Side-chain swaps in a nanobody against methylated-DNA--[protein]-cysteine S-methyltransferase

This site on methylated-DNA--[protein]-cysteine S-methyltransferase, a DNA repair protein, poses a problem of mixed chemistry. Its helices and loops set oily side chains beside charged and amide groups, and a binder must cover the former without stranding the latter away from water. None of these binders has been made or tested; all structures and binding effects are predictions.

Target sequence: MKTQSPKSFTERVHEIVAQIPKGEVLTYKQVAIMAGKPQAARAVGMIMSKNRSPKIPCHRVIRTDGKMGGYAMGGIERKKQILKEEGYEAL

Starting nanobody sequence: EVQLVESGGGLVQPGRSLTLSCAASGFVSSSDIMGWYRQAPGKQRELVAAIANPVPSYADSVKGRFTISRDNAKNSIYLQMNSLRPEDTALYYCALTRERGTGGRSYKVDYWGQGTQVTVSS

In silico complex, binder last:
Amino acid sequence: MKTQSPKSFTERVHEIVAQIPKGEVLTYKQVAIMAGKPQAARAVGMIMSKNRSPKIPCHRVIRTDGKMGGYAMGGIERKKQILKEEGYEAL
Amino acid sequence: EVQLVESGGGLVQPGRSLTLSCAASGFVSSSDIMGWYRQAPGKQRELVAAIANPVPSYADSVKGRFTISRDNAKNSIYLQMNSLRPEDTALYYCALTRERGTGGRSYKVDYWGQGTQVTVSS
């Protein structure tokens, strides 16, 4: 088996977020922990804000307190609406 | 107030499989992150796999060989370890990290199990 270069933090974050099912969410903290950098929740937020791929459902990542956080593609109200359409009930 | 009890470790030959189990007693929220860490002699404890309902994540060294799963009804997680290698030899710890930990300040594991030994030797 040949040696591969380690995946970047950004790649790990994308892999994790891409797996979030419709109707489910993770927090920025959860994603950071699962990506191996538990103190990097802000960096997860930056990665999500720069995402342009429709395969990465960045709207499914929310704050630890259950609030939405930002959403570059239409703001918090758009994010809430998309999540509601997917079957997630915000607190 | 959470106790984590691991089982399933043992001595196996390279290329074989083991399944580790971890049962949690006490309150576990579906938003808590459960996972497996391991520590080989002389090395730092490292994350092997984690799961946050229902999304898993894996260390690069085990991806494709190990599978984490979670049974919320039993407050248990499992680690299926296939194609075991000598470098997988370690003490494996079950871990739980509160999504909303005490005071909101901690980014560390909140509860550890006692560990179960996995030894891969020819």
């Amino acid at each position: 088996m040949k040696t591969q270069s380690p995946k970047s933090f950004t790649e790990r974050v994308h892999e994790i977020v891409a797996q979030i099912p419709k109707g489910e969410v993770l927090t920025y903290k959860q994603v950071a922990i699962m990506a191996g950098k538990p103190q990097a929740a802000r960096a997860v937020g930056m990665i999500m804000s720069k995402n342009r791929s429709p395969k990465i459902p960045c709207h499914r990542v929310i704050r630890t307190d259950g609030k939405m956080g930002g959403y570059a593609m239409g703001g918090i109200e758009r994010k809430k609406q998309i999540l509601k359409e997917e079957g997630y009930e915000a607190l | 107030e959470v106790q984590l009890v691991e089982s399933g470790g043992g001595l196996v030959q390279p290329g074989r499989s083991l399944t580790l189990s971890c049962a949690a007693s006490g309150f576990v929220s579906s938003s808590d992150i459960m996972g497996w860490y391991r520590q080989a002699p002389g090395k730092q404890r490292e994350l092997v796999a984690a799961i946050a309902n229902p999304v898993p994540s894996y260390a690069d060294s085990v991806k494709g060989r190990f599978t984490i799963s979670r049974d919320n009804a039993k407050n248990s997680i499992y680690l299926q370890m296939n194609s075991l290698r000598p470098e997988d030899t370690a003490l494996y710890y079950c871990a739980l990290t509160r999504e909303r930990g005490t005071g909101g300040r901690s980014y560390k594991v909140d509860y550890w199990g006692q560990g179960t030994q996995v030894t891969v030797s020819s």

Numbering is sequential along each chain and follows no antibody scheme. Each mutant is made from, and compared with, the best design so far.

1. Q: With I33W, would the binder hold the target more firmly? A: No, it is predicted to hold far less firmly. The binder's I33, in CDR1, rests against the target's Q30 and I33. With tryptophan there is no reliable bound arrangement, possibly because the double ring is too large for the space. Isoleucine stays.

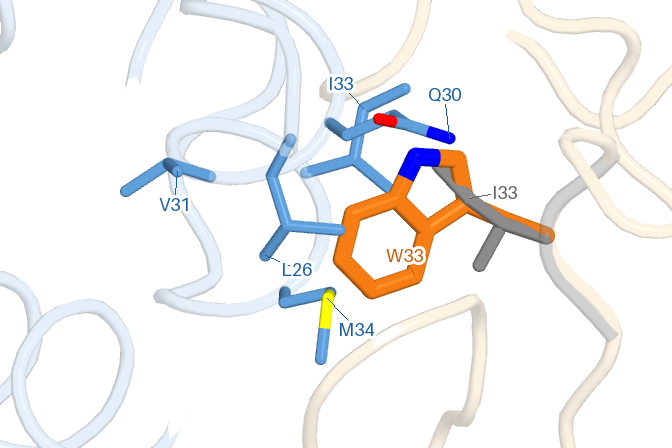
I33W laid onto the earlier pose, with the old side chain gray, the new one orange, and target residues including Q30, I33 and M34 blue. Throughout, dashed lines are the polar contacts of just the one model drawn; the discussion ignores those that don't recur across predictions.

2. Q: How does S57T compare with the best design so far? A: It probably matches it. The binder's S57, in CDR2, touches target I16 and M34 and hydrogen-bonds to the M34 backbone. Threonine keeps the packing but loses that bond, and binder R98 loses its backbone bond to target K29. Neither bond seems decisive. Serine is retained.

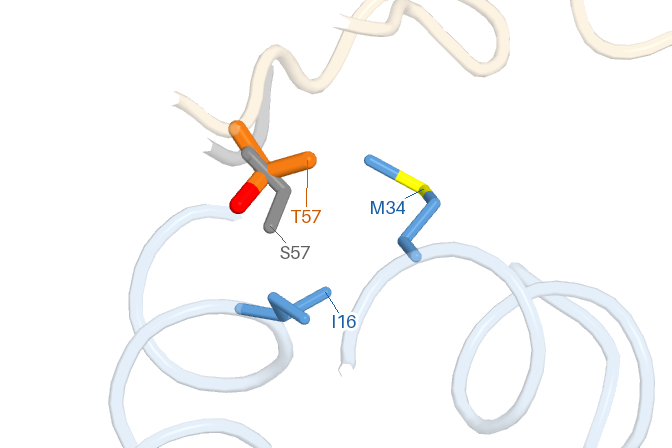
S57T beside target I16 and M34.

3. Q: Is there any binding benefit from V55A? A: None; it is a large predicted liability. The binder's V55, in CDR2, nestles among target I16, Q19, I20, L26 and M34, a mostly hydrophobic patch. The alanine mutant cannot be placed with confidence, which suggests that a lone methyl group is too small to fill this patch. Valine stays.

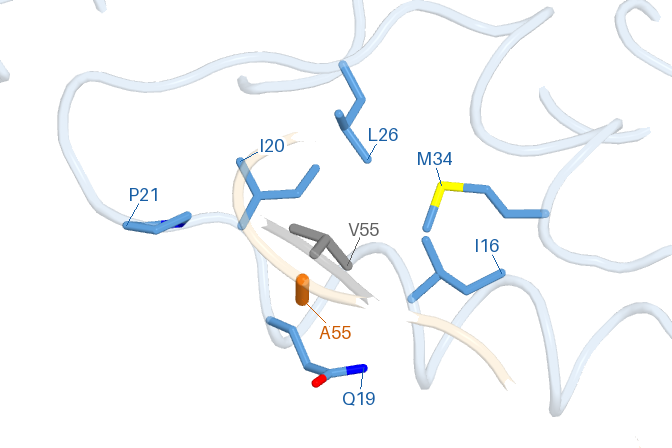
V55A laid onto the earlier pose, among target I16, Q19, I20, P21, L26 and M34.

4. Q: Does A50T push affinity up or down? A: Down, by prediction. The binder's A50, in CDR2, lies against target M34. Threonine adds a branch and a hydroxyl beside that nonpolar side chain, and the binding geometry becomes uncertain. The added bulk may be hard to accommodate. The swap is dropped.

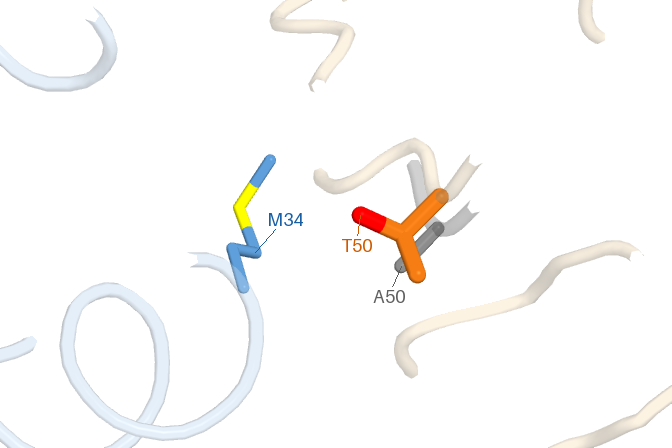
A50T next to target M34.

5. Q: Would R98F give the binder a firmer grip? A: No, the modelled grip is about the same. The binder's R98, in CDR3, hydrogen-bonds to target K29 through its own backbone, which phenylalanine does too. Elsewhere, binder A52 gains contact with target Q30 while binder V55 loses target I16. Arginine remains.

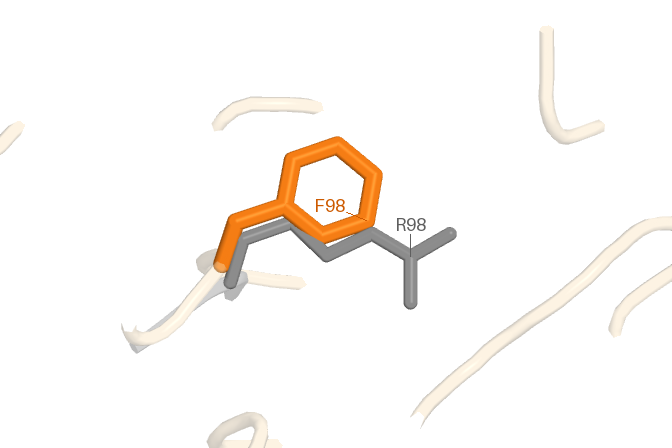
R98F, with no target residue close enough to be drawn.

6. Q: How does A52V fare against the best design so far? A: It probably outperforms it. The binder's A52, in CDR2, reaches only target M34, whereas valine also meets L26 and Q30. Its extra methyl groups likely fill space that alanine leaves empty, burying more nonpolar surface. A52V is carried forward.

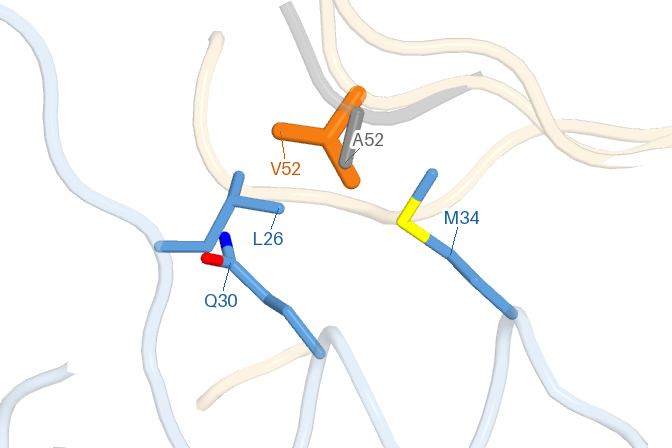
A52V with target L26, Q30 and M34.

7. Q: Does binding gain anything from V52N? A: No, it is predicted to suffer badly. The binder's V52 sits against target L26, Q30 and M34, but asparagine yields no trustworthy complex. The two residues are similar in size, so polarity is the likely cause: a buried amide gives up water and needs hydrogen-bond partners in return. Valine stays.

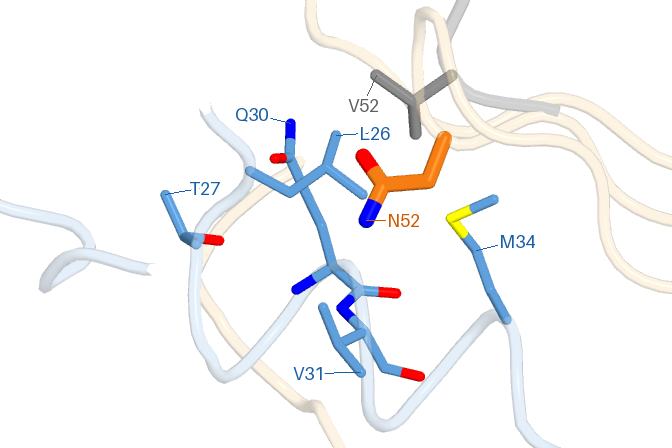
V52N laid onto the earlier pose, near target residues including L26, Q30 and M34.

8. Q: Which way does I33L move affinity? A: Up, in the prediction. At binder position 33, leucine keeps isoleucine's contacts with target Q30 and I33 and adds M34. Meanwhile, binder A50 loses target M34, and the binder's framework D60 loses its packing and hydrogen bond with target K7. Moving the branch one carbon outward may give a better fit at the same volume. I33L is carried forward.

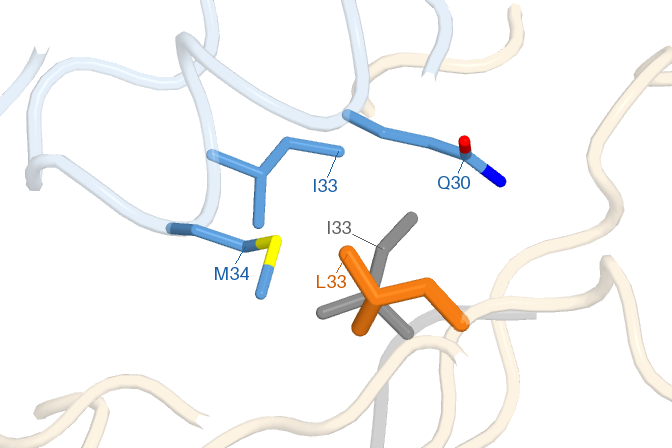
I33L on the binder, facing target Q30, I33 and M34.

9. Q: With P54S, would the binder hold on more tightly? A: Yes, it is expected to. The binder's P54, in CDR2, leans on target P21. Serine instead hydrogen-bonds to target E24 through both backbone and side chain, although binder V55 loses touch with target M34. Proline has neither a backbone NH nor a hydroxyl, so serine plausibly suits this polar loop better. P54S is carried forward.

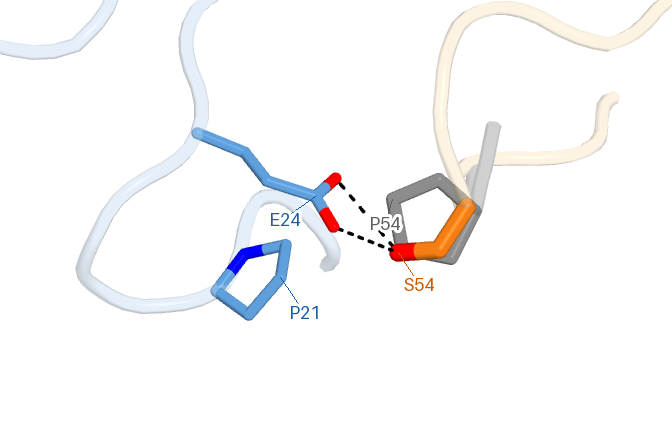
P54S with target P21 and E24.

10. Q: How does S106M measure up to the best design so far? A: It probably performs about equally. The binder's S106, in CDR3, makes a backbone hydrogen bond to target K29. Methionine lacks that bond and only grazes target Q39, which binder Y107 stops touching. The longer side chain apparently finds little to bury. Serine is kept.

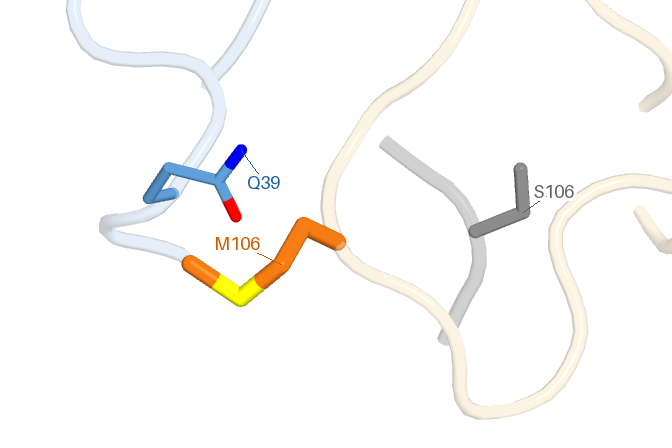
S106M near target Q39, with the old binder laid onto the new pose.

11. Q: Does R98S bring any binding benefit? A: Neither benefit nor harm is predicted. The binder's R98 by now only brushes target K29. Serine makes a backbone hydrogen bond there, and neighbouring binder E99 gains a salt bridge to target K29, plus packing and a hydrogen bond with Q30. These added contacts do not explain the unchanged result. The swap is not kept.

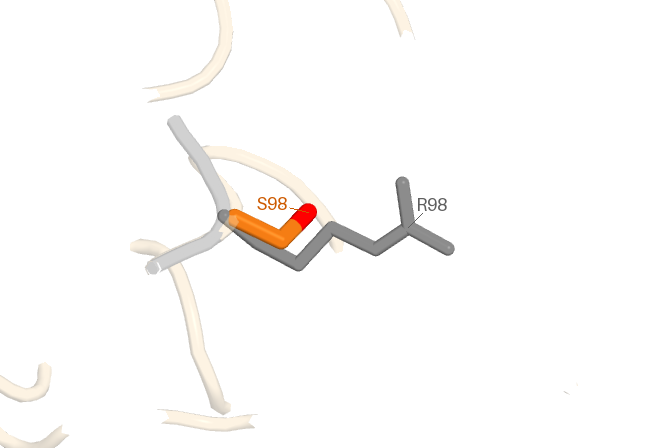
R98S, with no target residue near enough to appear.

12. Q: Does V52E raise or lower affinity? A: It lowers predicted affinity sharply. Where the binder's valine fits against target L26, Q30 and M34, glutamate leaves no dependable bound structure. As with asparagine, the likely cost is a polar group in a largely nonpolar space, here with a charge and extra length as well. Valine stays.

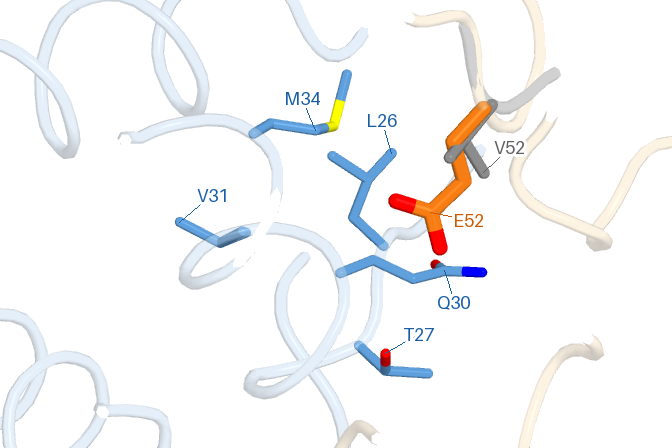
V52E laid onto the earlier pose, among target L26, T27, Q30, V31 and M34.

13. Q: Would Y107E make the binder hold more firmly? A: No, the computed hold is about as firm as before. The binder's Y107, in CDR3, lies against target P38 and Q39. Glutamate keeps both contacts and also touches target K29 and I33, so the aromatic ring appears dispensable. Tyrosine remains in place.

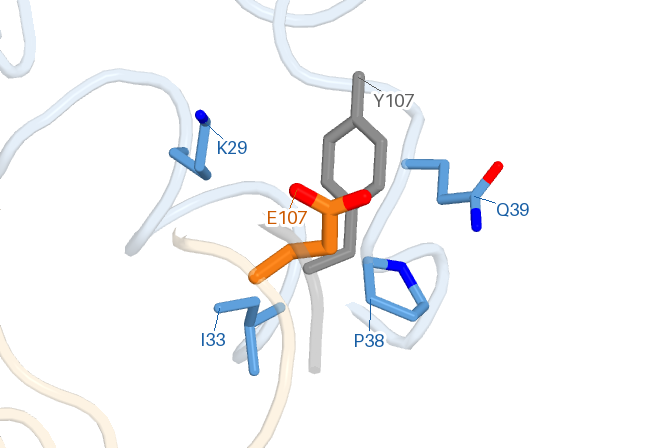
Y107E with target K29, I33, P38 and Q39.

14. Q: How does Y107H stand against the best design so far? A: It is probably level with it. At binder position 107, histidine meets target P38 and Q39 just as tyrosine does. This loop seems to accept a smaller, more polar ring without rewarding it. Tyrosine is kept.

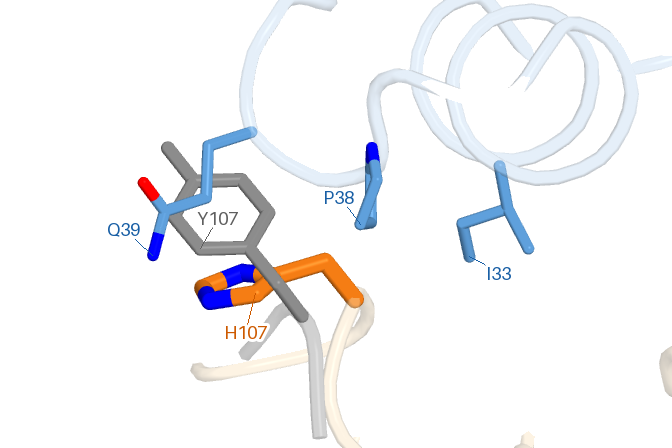
Y107H with target I33, P38 and Q39.

15. Q: Is anything gained from N53G? A: No gain or loss is predicted. The binder's N53, in CDR2, touches target E24 and hydrogen-bonds to the backbone of target V25. Glycine scarcely reaches E24, and binder E99 loses contact with target T27. The contacts alone do not show why these losses cost so little. Asparagine stays.

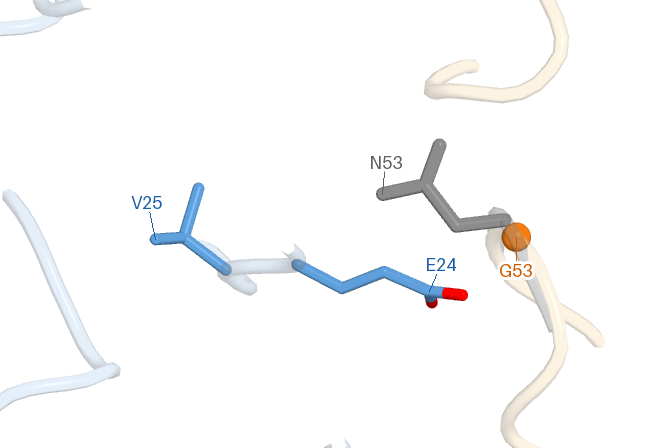
N53G beside target E24 and V25.

16. Q: Does A50F send affinity up or down? A: Down, as modelled. The binder's A50 now makes only glancing contact with target M34, while phenylalanine presses on target I33 and M34. The binder's framework L47 loses target I33, and binder Y107 trades target Q39 for I33. Together with the threonine result, this suggests that bulk here disturbs the surrounding fit. Alanine stays.

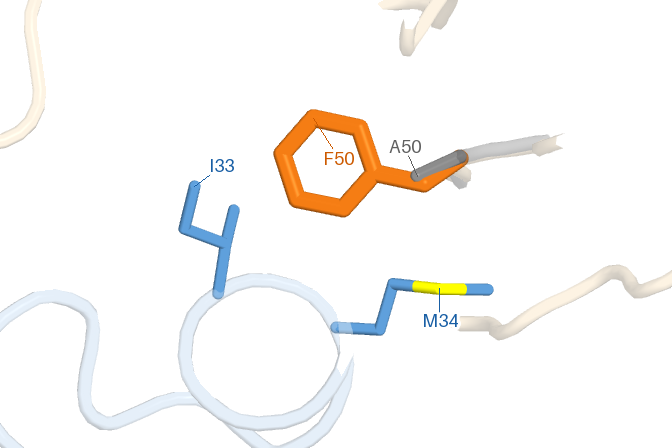
A50F against target I33 and M34.

The best design overall is I33L+A52V+P54S. It is predicted to bind far better than the start, and its modelled interface is moderately confident.

Final sequence: EVQLVESGGGLVQPGRSLTLSCAASGFVSSSDLMGWYRQAPGKQRELVAAIVNSVPSYADSVKGRFTISRDNAKNSIYLQMNSLRPEDTALYYCALTRERGTGGRSYKVDYWGQGTQVTVSS

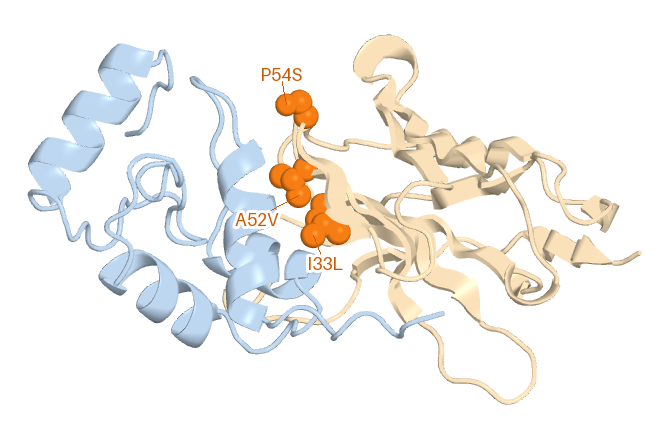
The whole final complex, with the target pale blue, the binder pale orange and the I33L+A52V+P54S side chains as orange spheres.

The predictions favor medium-sized aliphatic side chains over the target's patch around I20, L26, Q30, I33 and M34. On the binder, that means leucine at 33 and valine at 52 and 55, with a small alanine at 50. Beside this core, they favor serine at binder position 54, hydrogen-bonded to target E24. Binder D60 and K63 form modelled salt bridges with target R12 and E15, though no swap tests their worth. The swaps tried at binder positions 53, 57, 98, 106 and 107 make little predicted difference. What the predictions disfavor lies in and around the binder's contact with the hydrophobic patch: tryptophan at 33, added bulk at 50, a polar or charged group at 52, and shrinking 55 to alanine.